A lone tryptophan sits on a strand of this target, an ASCH domain-containing protein from Lactobacillaceae. Nearby strands, loops and the C-terminal tail complete the site for an 80-residue minibinder.

Target: MDIRLDDELFEKISAGTKTVEVFLNDDQMKHFGVGDTLAIHRASNEDDYILTSAWSIKKCRSIAEVYQKFSEKAVGLSSKELARLYPAEKVKRHGLLAIKIKLLKPNYE

Starting binder: MKVIEEVEEVKNYAKRIKSPKGIVDVVIVVKRFGDKFIVKIEIYNGKNRKPMEFTADASENTYEQLAEKGLEIARKYLAQ

A model of the two together, with the target as the first chain:
């Protein structure tokens, strides 16, 4: 699955400080499971991407539940910033997935 | 929709392969479900988003054997 992140969030993944990605548990995510690949593209240059694997997936009913499980540093966003991405109405309807990611570092064969 | 599927174990093999059209990243995802594996071959060449996949018996294969088989399929695809 391919996603785009703002350059700041992209850098946090590259640096290893952001280890959790958050999505609405909607139709986009219905076939995504543990071990699947997240290819994370830099918003300013989509040819620049980081390959990650979904190490674990946790269902959360609210933004508050995300931050009960993971730090703001691990998510890379404050609860207020995350709330701007996912309006409360959609969070209540769908819930959230908190995905712990593991960086994949392709090596030459 | 099933949000979480029960996977006994998963291994990822990420490789960088030289092809006629440039350097390409390939991820082989090997998931175990009981007595079977599901193997996904993901090729990051800028346009191809749909993975190739196959199944295999766990009694007859190891993760490493299936990763190598997946890489061979990727090499053949990229050689076109």
């Amino acid at each position: 699955m391919d996603i785009r992140l703002d350059d700041e969030l992209f850098e946090k993944i590259s640096a290893g400080t952001k280890t959790v990605e958050v999505f609405l548990n909607d139709d986009q995510m219905k076939h995504f499971g543990v071990g699947d690949t997240l290819a994370i593209h830099r918003a300013s240059n989509e040819d620049d991407y980081i390959l990650t694997s979904a190490w674990s997936i946790k269902k959360c009913r609210s933004i508050a539940e995300v931050y009960q499980k993971f730090s703001e540093k691990a998510v890379g966003l404050s609860s207020k910033e995350l709330a701007r991405l996912y309006p409360a109405e959609k969070v209540k309807r769908h819930g959230l997935l908190a995905i712990k990611i593991k960086l994949l570092k392709p090596n030459y064969e | 929709m099933k949000v979480i599927e029960e996977v006994e174990e998963v291994k990822n093999y990420a490789k960088r392969i030289k092809s006629p059209k440039g350097i390409v990243d390939v991820v082989i995802v090997v998931k175990r479900f009981g007595d079977k594996f599901i193997v996904k071959i993901e090729i990051y060449n800028g346009k191809n988003r749909k993975p190739m996949e196959f199944t295999a018996d766990a009694s007859e294969n190891t993760y490493e054997q299936l990763a190598e088989k997946g890489l061979e399929i990727a090499r053949k695809y990229l050689a076109q």

Every structure and binding verdict here is computed, and none is measured. Mutations are always in the binder, and each mutant is compared with the template, the best design so far.

What does R16N+K31H+L71H do? R16 pairs its backbone with target N107 and rests against Y108. K31 hydrogen-bonds to the backbone of target V34, touches G35 and forms a salt bridge with D36, while L71 grazes target E109.

Result: The modelled interaction gets much weaker. N16 keeps the old contacts and H71 gains a hydrogen bond to target E109, but H31 only brushes V34. Histidine is shorter than lysine and mostly neutral, so the lost salt bridge is a likely cost, alongside several contacts lost at the target's tail.

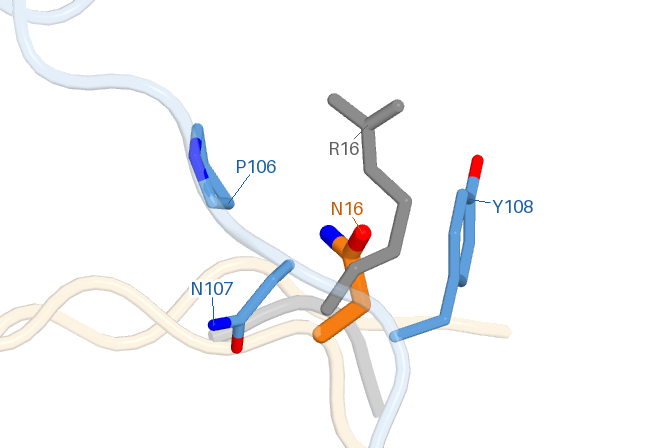
R16N beside target P106, N107 and Y108, with the old side chain gray, the new one orange and target residues blue. Each close-up shows one of several predicted models, with close polar atoms joined by dashes; the text counts only contacts that most of the models share.

How does E5F+K15I fare? E5, on the first strand, has no lasting contact, and K15 hydrogen-bonds to target N107.

Result: The calculation disfavors it. F5 finds no steady partner, and I15 lies against target E109. Giving up a hydrogen bond while adding an unused aromatic ring may be a poor trade.

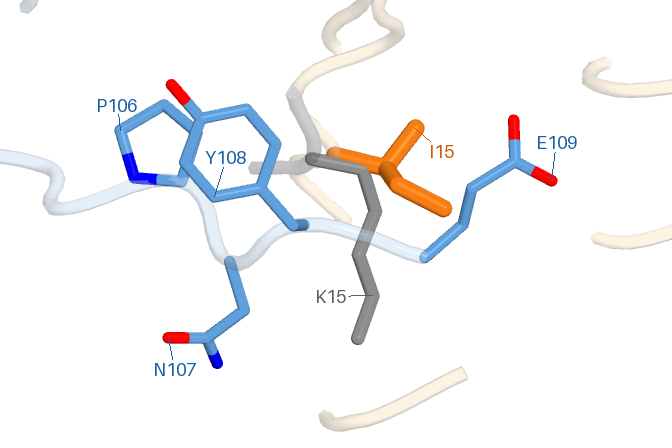
K15I near target P106 through E109.

What about M1R+K15A+Y44E? Binder M1 touches target M29 and K30, K15 bonds to target N107, and Y44, on the fourth strand, covers target A39, Y49 and L51.

Result: This mutant is predicted to impair binding severely. R1 loses its partners and A15 hardly reaches the tail. E44 still meets target Y49 and L51, but puts a negative charge on a largely nonpolar patch near target D2, a plausible penalty.

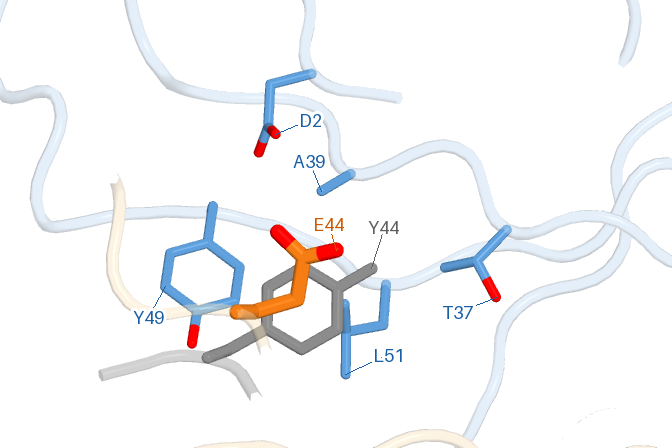
Y44E among target D2, T37, A39, Y49 and L51.

What happens with E5F+N45H+M52F? None of the three original residues holds a steady contact with the target.

Result: The modelled interaction gets stronger, and this becomes the template. F5 now nestles against target S53, W55, K102 and L104, where tryptophan and aliphatic carbons should suit a phenyl ring. H45 and F52 stay clear of the target. Binder K47 picks up target E46 and D47, while two hydrogen bonds to N107 disappear. Since F5 found no partner earlier, its fit seems to depend on the accompanying mutations.

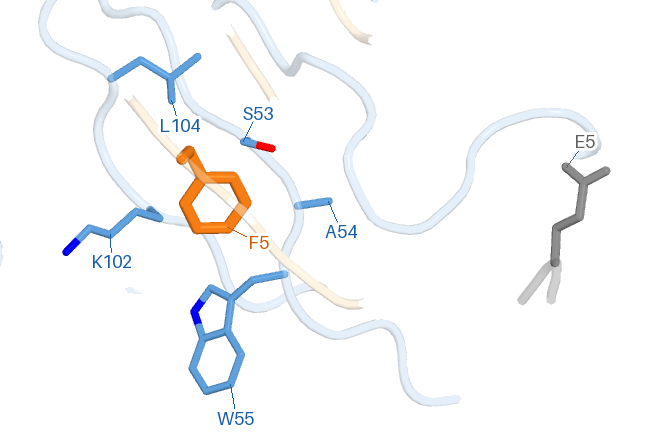
E5F, with the old binder laid onto the new pose, beside target S53, A54, W55, K102 and L104.

Where does A14S+K47E lead? A14 sits against target P106. K47, in a loop, leans on target E46 and makes a backbone hydrogen bond to D47.

Result: It is strongly disfavored by the calculation. S14 keeps the proline contact, but binder E47 lets go of the target. Repulsion from that acidic loop is the likely reason, though the serine could contribute.

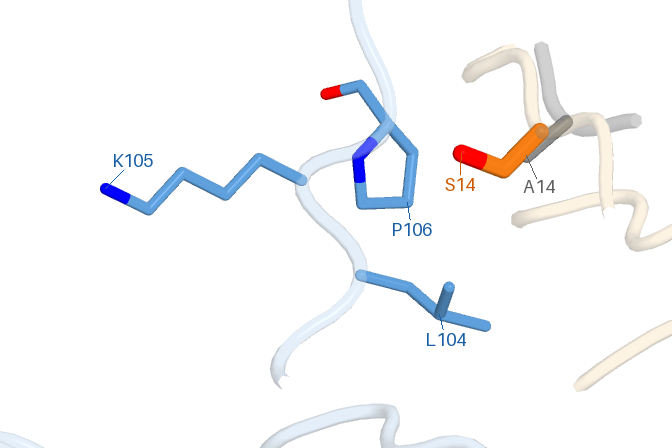
A14S next to target L104, K105 and P106.

And A14L+V29Y+Y44Q? A14 rests on target P106, V29 skims G35 and T37, and Y44 spans target T37, A39, Y49 and L51.

Result: Predicted binding suffers badly. The complex cannot be modelled with confidence, so there are no new contacts to interpret. Two bulkier side chains may crowd the interface while glutamine removes an aromatic surface, but that is conjecture.

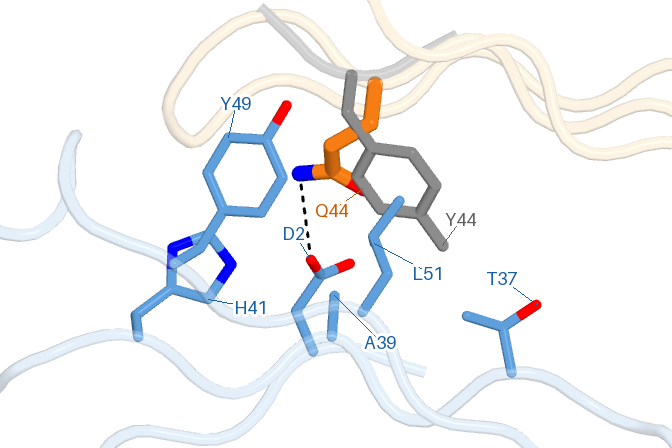
Y44Q with target D2, T37, A39, H41, Y49 and L51.

What comes of I4V+I17M? I4 lies against target L104, and I17 against target E109.

Result: The calculation favors the pair, and both are carried forward. V4 only grazes target L104, K105 and N107, and M17 has no steady partner in this model. The contacts do not explain the gain.

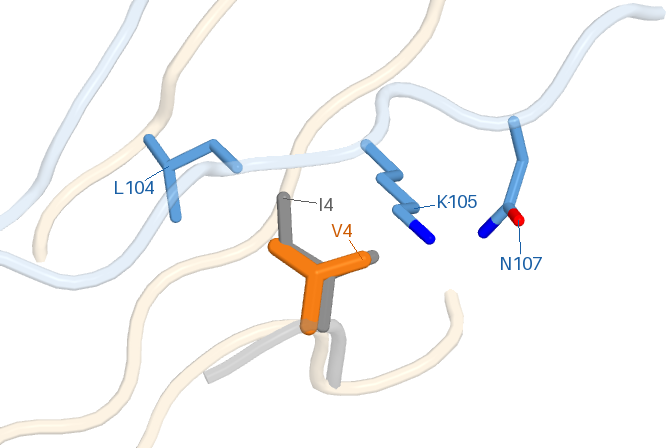
I4V near target L104, K105 and N107.

How does V7G+K31R+G46Y compare? V7 touches target V34, K31 holds the V34 backbone and D36, and binder G46 lightly meets target H41, E46, D47 and Y49.

Result: The modelled interaction weakens sharply. R31 preserves both lysine contacts, but G7 loses its partner. Y46 settles on target D47 as binder K47 loses its hold. Glycine may loosen the first strand, and tyrosine may distort a loop that needs glycine's flexibility.

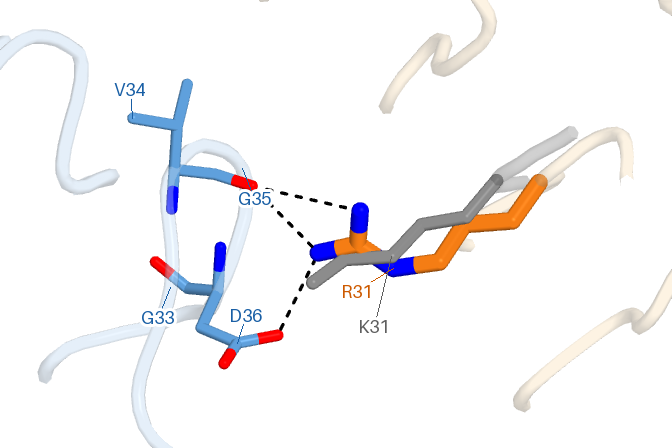
K31R beside target G33 through D36.

What follows from V3P+N12V+K15I? V3 has no steady partner. N12 hydrogen-bonds to target S53 and the G35 backbone, and K15 now forms a salt bridge with target E109.

Result: Binding is predicted to improve, making this the template. P3 stays off the target, V12 meets target L104, I15 rests on E109, and binder E8 gains target V34. Valine and isoleucine both favor strands, and valine suits a leucine neighbor, which may outweigh the lost polar bonds. K15I was also in a disfavored mutant, so it cannot simply take the credit.

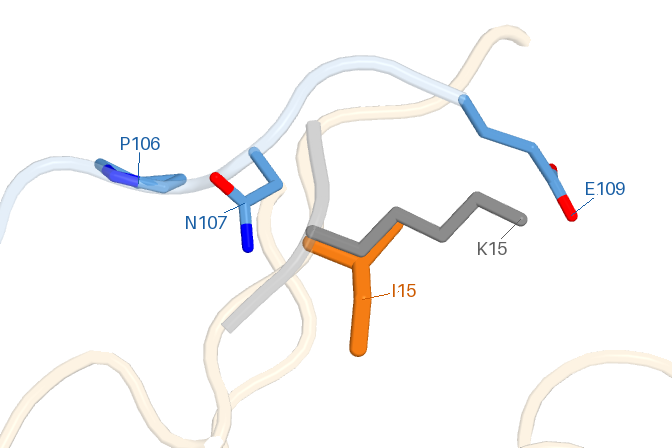
K15I with target P106, N107 and E109.

What is the effect of K2R+V10P? K2 just reaches target N107, and V10, on the second strand, sits against target G35.

Result: The pair is disfavored by the calculation. R2 and P10 keep those contacts, and although binder E8 loses target V34, other binder residues gain G35 and L104. Proline lacks a backbone NH and may strain the strand, but the contacts give no clear reason.

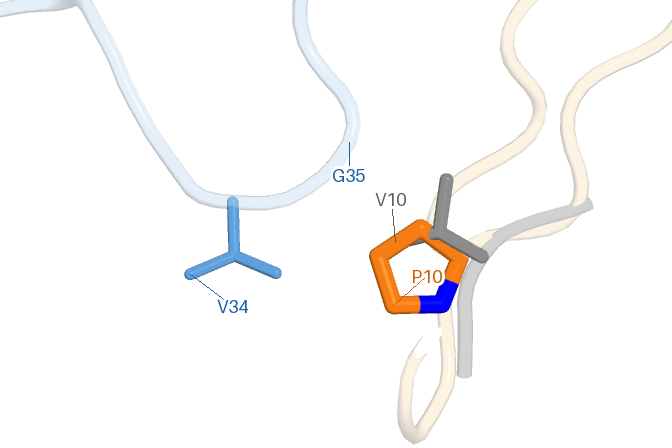
V10P beside target V34 and G35.

What about P20K+E72A? Neither P20, in a loop, nor E72, in the helix, has a lasting target contact.

Result: Predicted binding is essentially unchanged, and the template stays. K20 and A72 also make no steady contact, which probably explains the indifference.

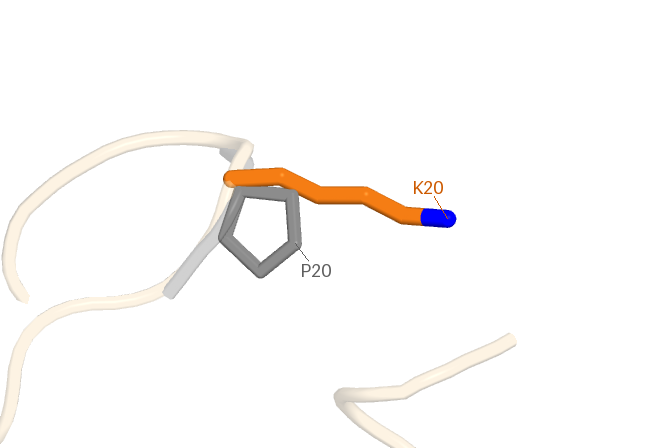
P20K, with no target residue close enough to draw.

How does R16Q+K31E+E42R turn out? R16 pairs its backbone with target N107 and E109 and touches Y108. K31 holds target V34 and D36, while E42 brushes target M1 and T37.

Result: A large loss of binding is predicted. Q16 retains the tail contacts, and R42 only grazes target M1 and D2. E31 gives up both lysine bonds and faces the like charge of target D36, making it the leading suspect.

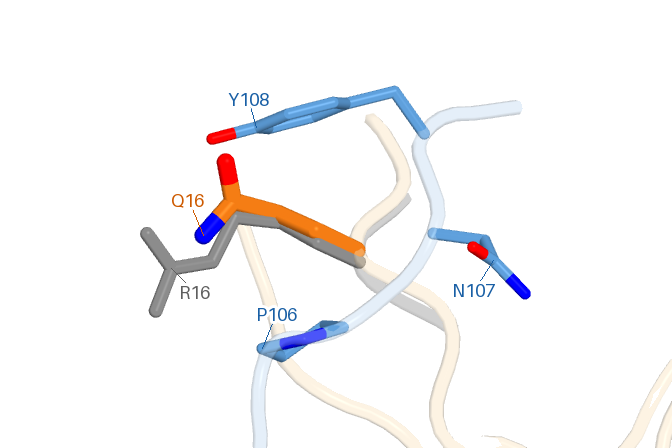
R16Q alongside target P106, N107 and Y108.

What does Y13F+R75K do? Y13 has no steady partner, and R75 reaches from the helix to form a salt bridge with target E109.

Result: The modelled interaction stays about level, so neither mutation is kept. F13 remains off the interface and K75 maintains the bridge, suggesting that either positive side chain serves.

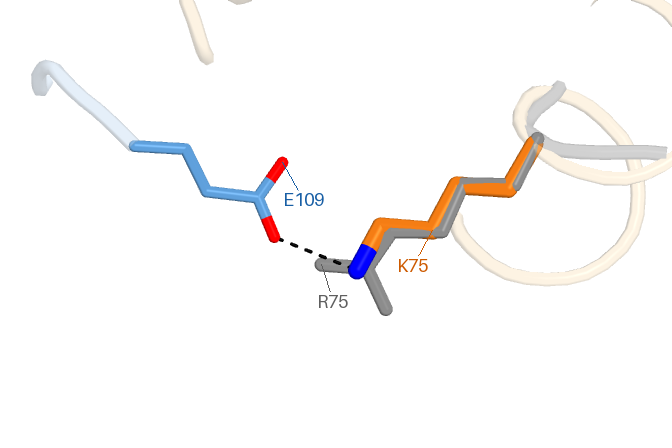
R75K and target E109.

What happens with R16I+Y44A+K47G? R16 runs along target N107 to E109, Y44 covers target T37, A39, Y49 and L51, and K47 meets target E46 and D47.

Result: The calculation heavily disfavors this mutant. I16 keeps the tail contacts and adds target P106. A44 retains only target Y49, and G47 only its backbone bond to target D47. Removing two large side chains probably leaves too much surface uncovered.

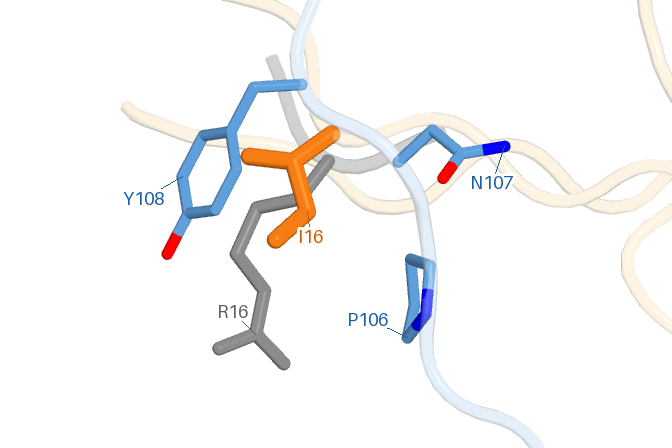
R16I against target P106, N107 and Y108.

Where does V7T+A14P+R49K land? V7 touches target V34 and W55, A14 rests on target P106 and pairs with the N107 backbone, and binder R49 forms a salt bridge with target D2.

Result: The modelled interaction gets weaker. K49 keeps the bridge, while P14 keeps alanine's contacts and adds target L104. T7 loses target W55 and scarcely meets V34, so a hydroxyl may fit this nonpolar spot poorly.

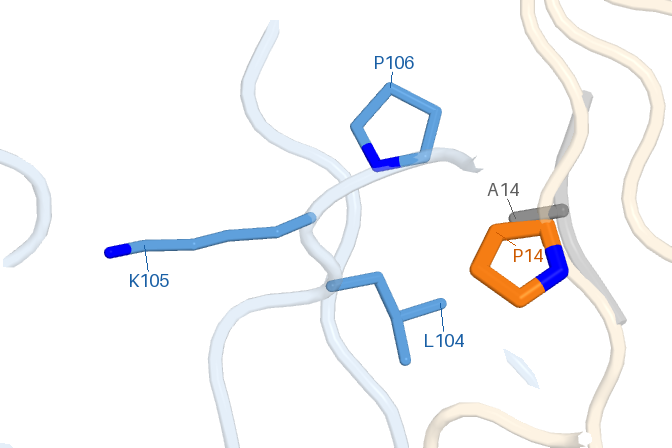
A14P near target L104, K105 and P106.

What comes of V4Y+R16K+V27F? V4 skims target L104, K105 and N107, R16 pairs with the tail, and V27 skims target T37, L51 and L104.

Result: It is predicted to impair binding greatly. Y4 lies against target K102, L104 and K105, bonding to the K105 backbone, and F27 meets target L51 and L104. Yet K16 loses the backbone bond to target E109, and binder E8, V10 and V12 lose their partners. The two rings may push their neighbors out of place.

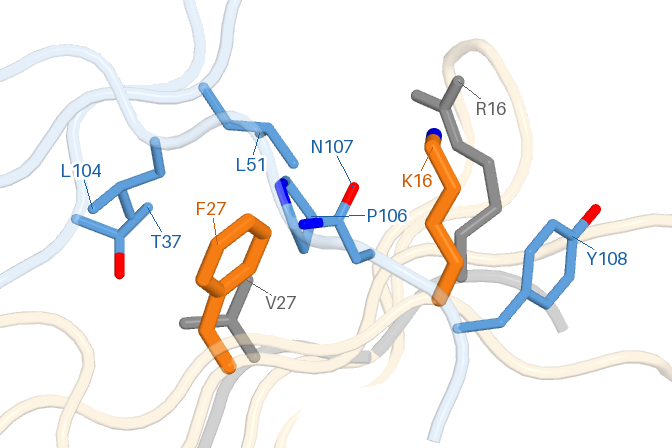
R16K and V27F with target T37, L51, L104, P106, N107 and Y108.

The best design overall carries V3P+I4V+E5F+N12V+K15I+I17M+N45H+M52F. Its modelled interface is confident, and it is predicted to bind far better than the starting binder.

Final binder: MKPVFEVEEVKVYAIRMKSPKGIVDVVIVVKRFGDKFIVKIEIYHGKNRKPFEFTADASENTYEQLAEKGLEIARKYLAQ

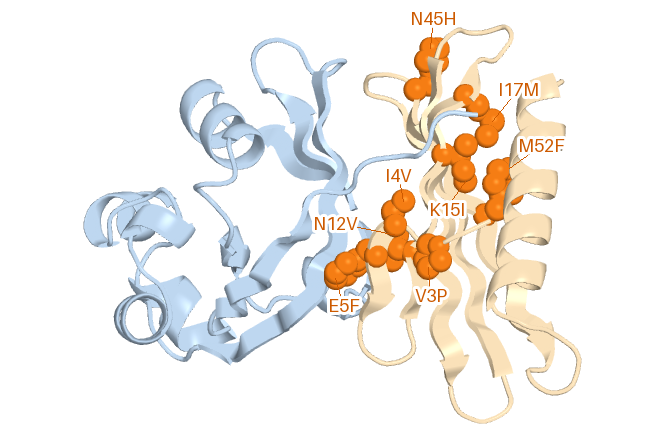
The final complex, with the target pale blue, the binder pale orange and side chains that differ from the start as orange spheres.

So what does this target want? The predictions favor nonpolar cover: binder F5 and V7 around target W55, V12 on target L104, and aromatic Y44 over target T37, A39, Y49 and L51. Binder A14 and R16 pair their backbones with the target's tail. That pairing largely survives substitution, but every mutant replacing either residue is disfavored, always with other mutations present.

The predictions also favor positive side chains facing the target's acids: binder K31 and K40 at D36, K47 by E46 and D47, R49 at D2, and arginine or lysine at 75 for E109. They argue against acids at binder positions 31, 44 and 47, glycine or threonine at 7, proline in the second strand, and added bulk at 4 and 27 together. Because the mutations came in groups, each preference remains an inference.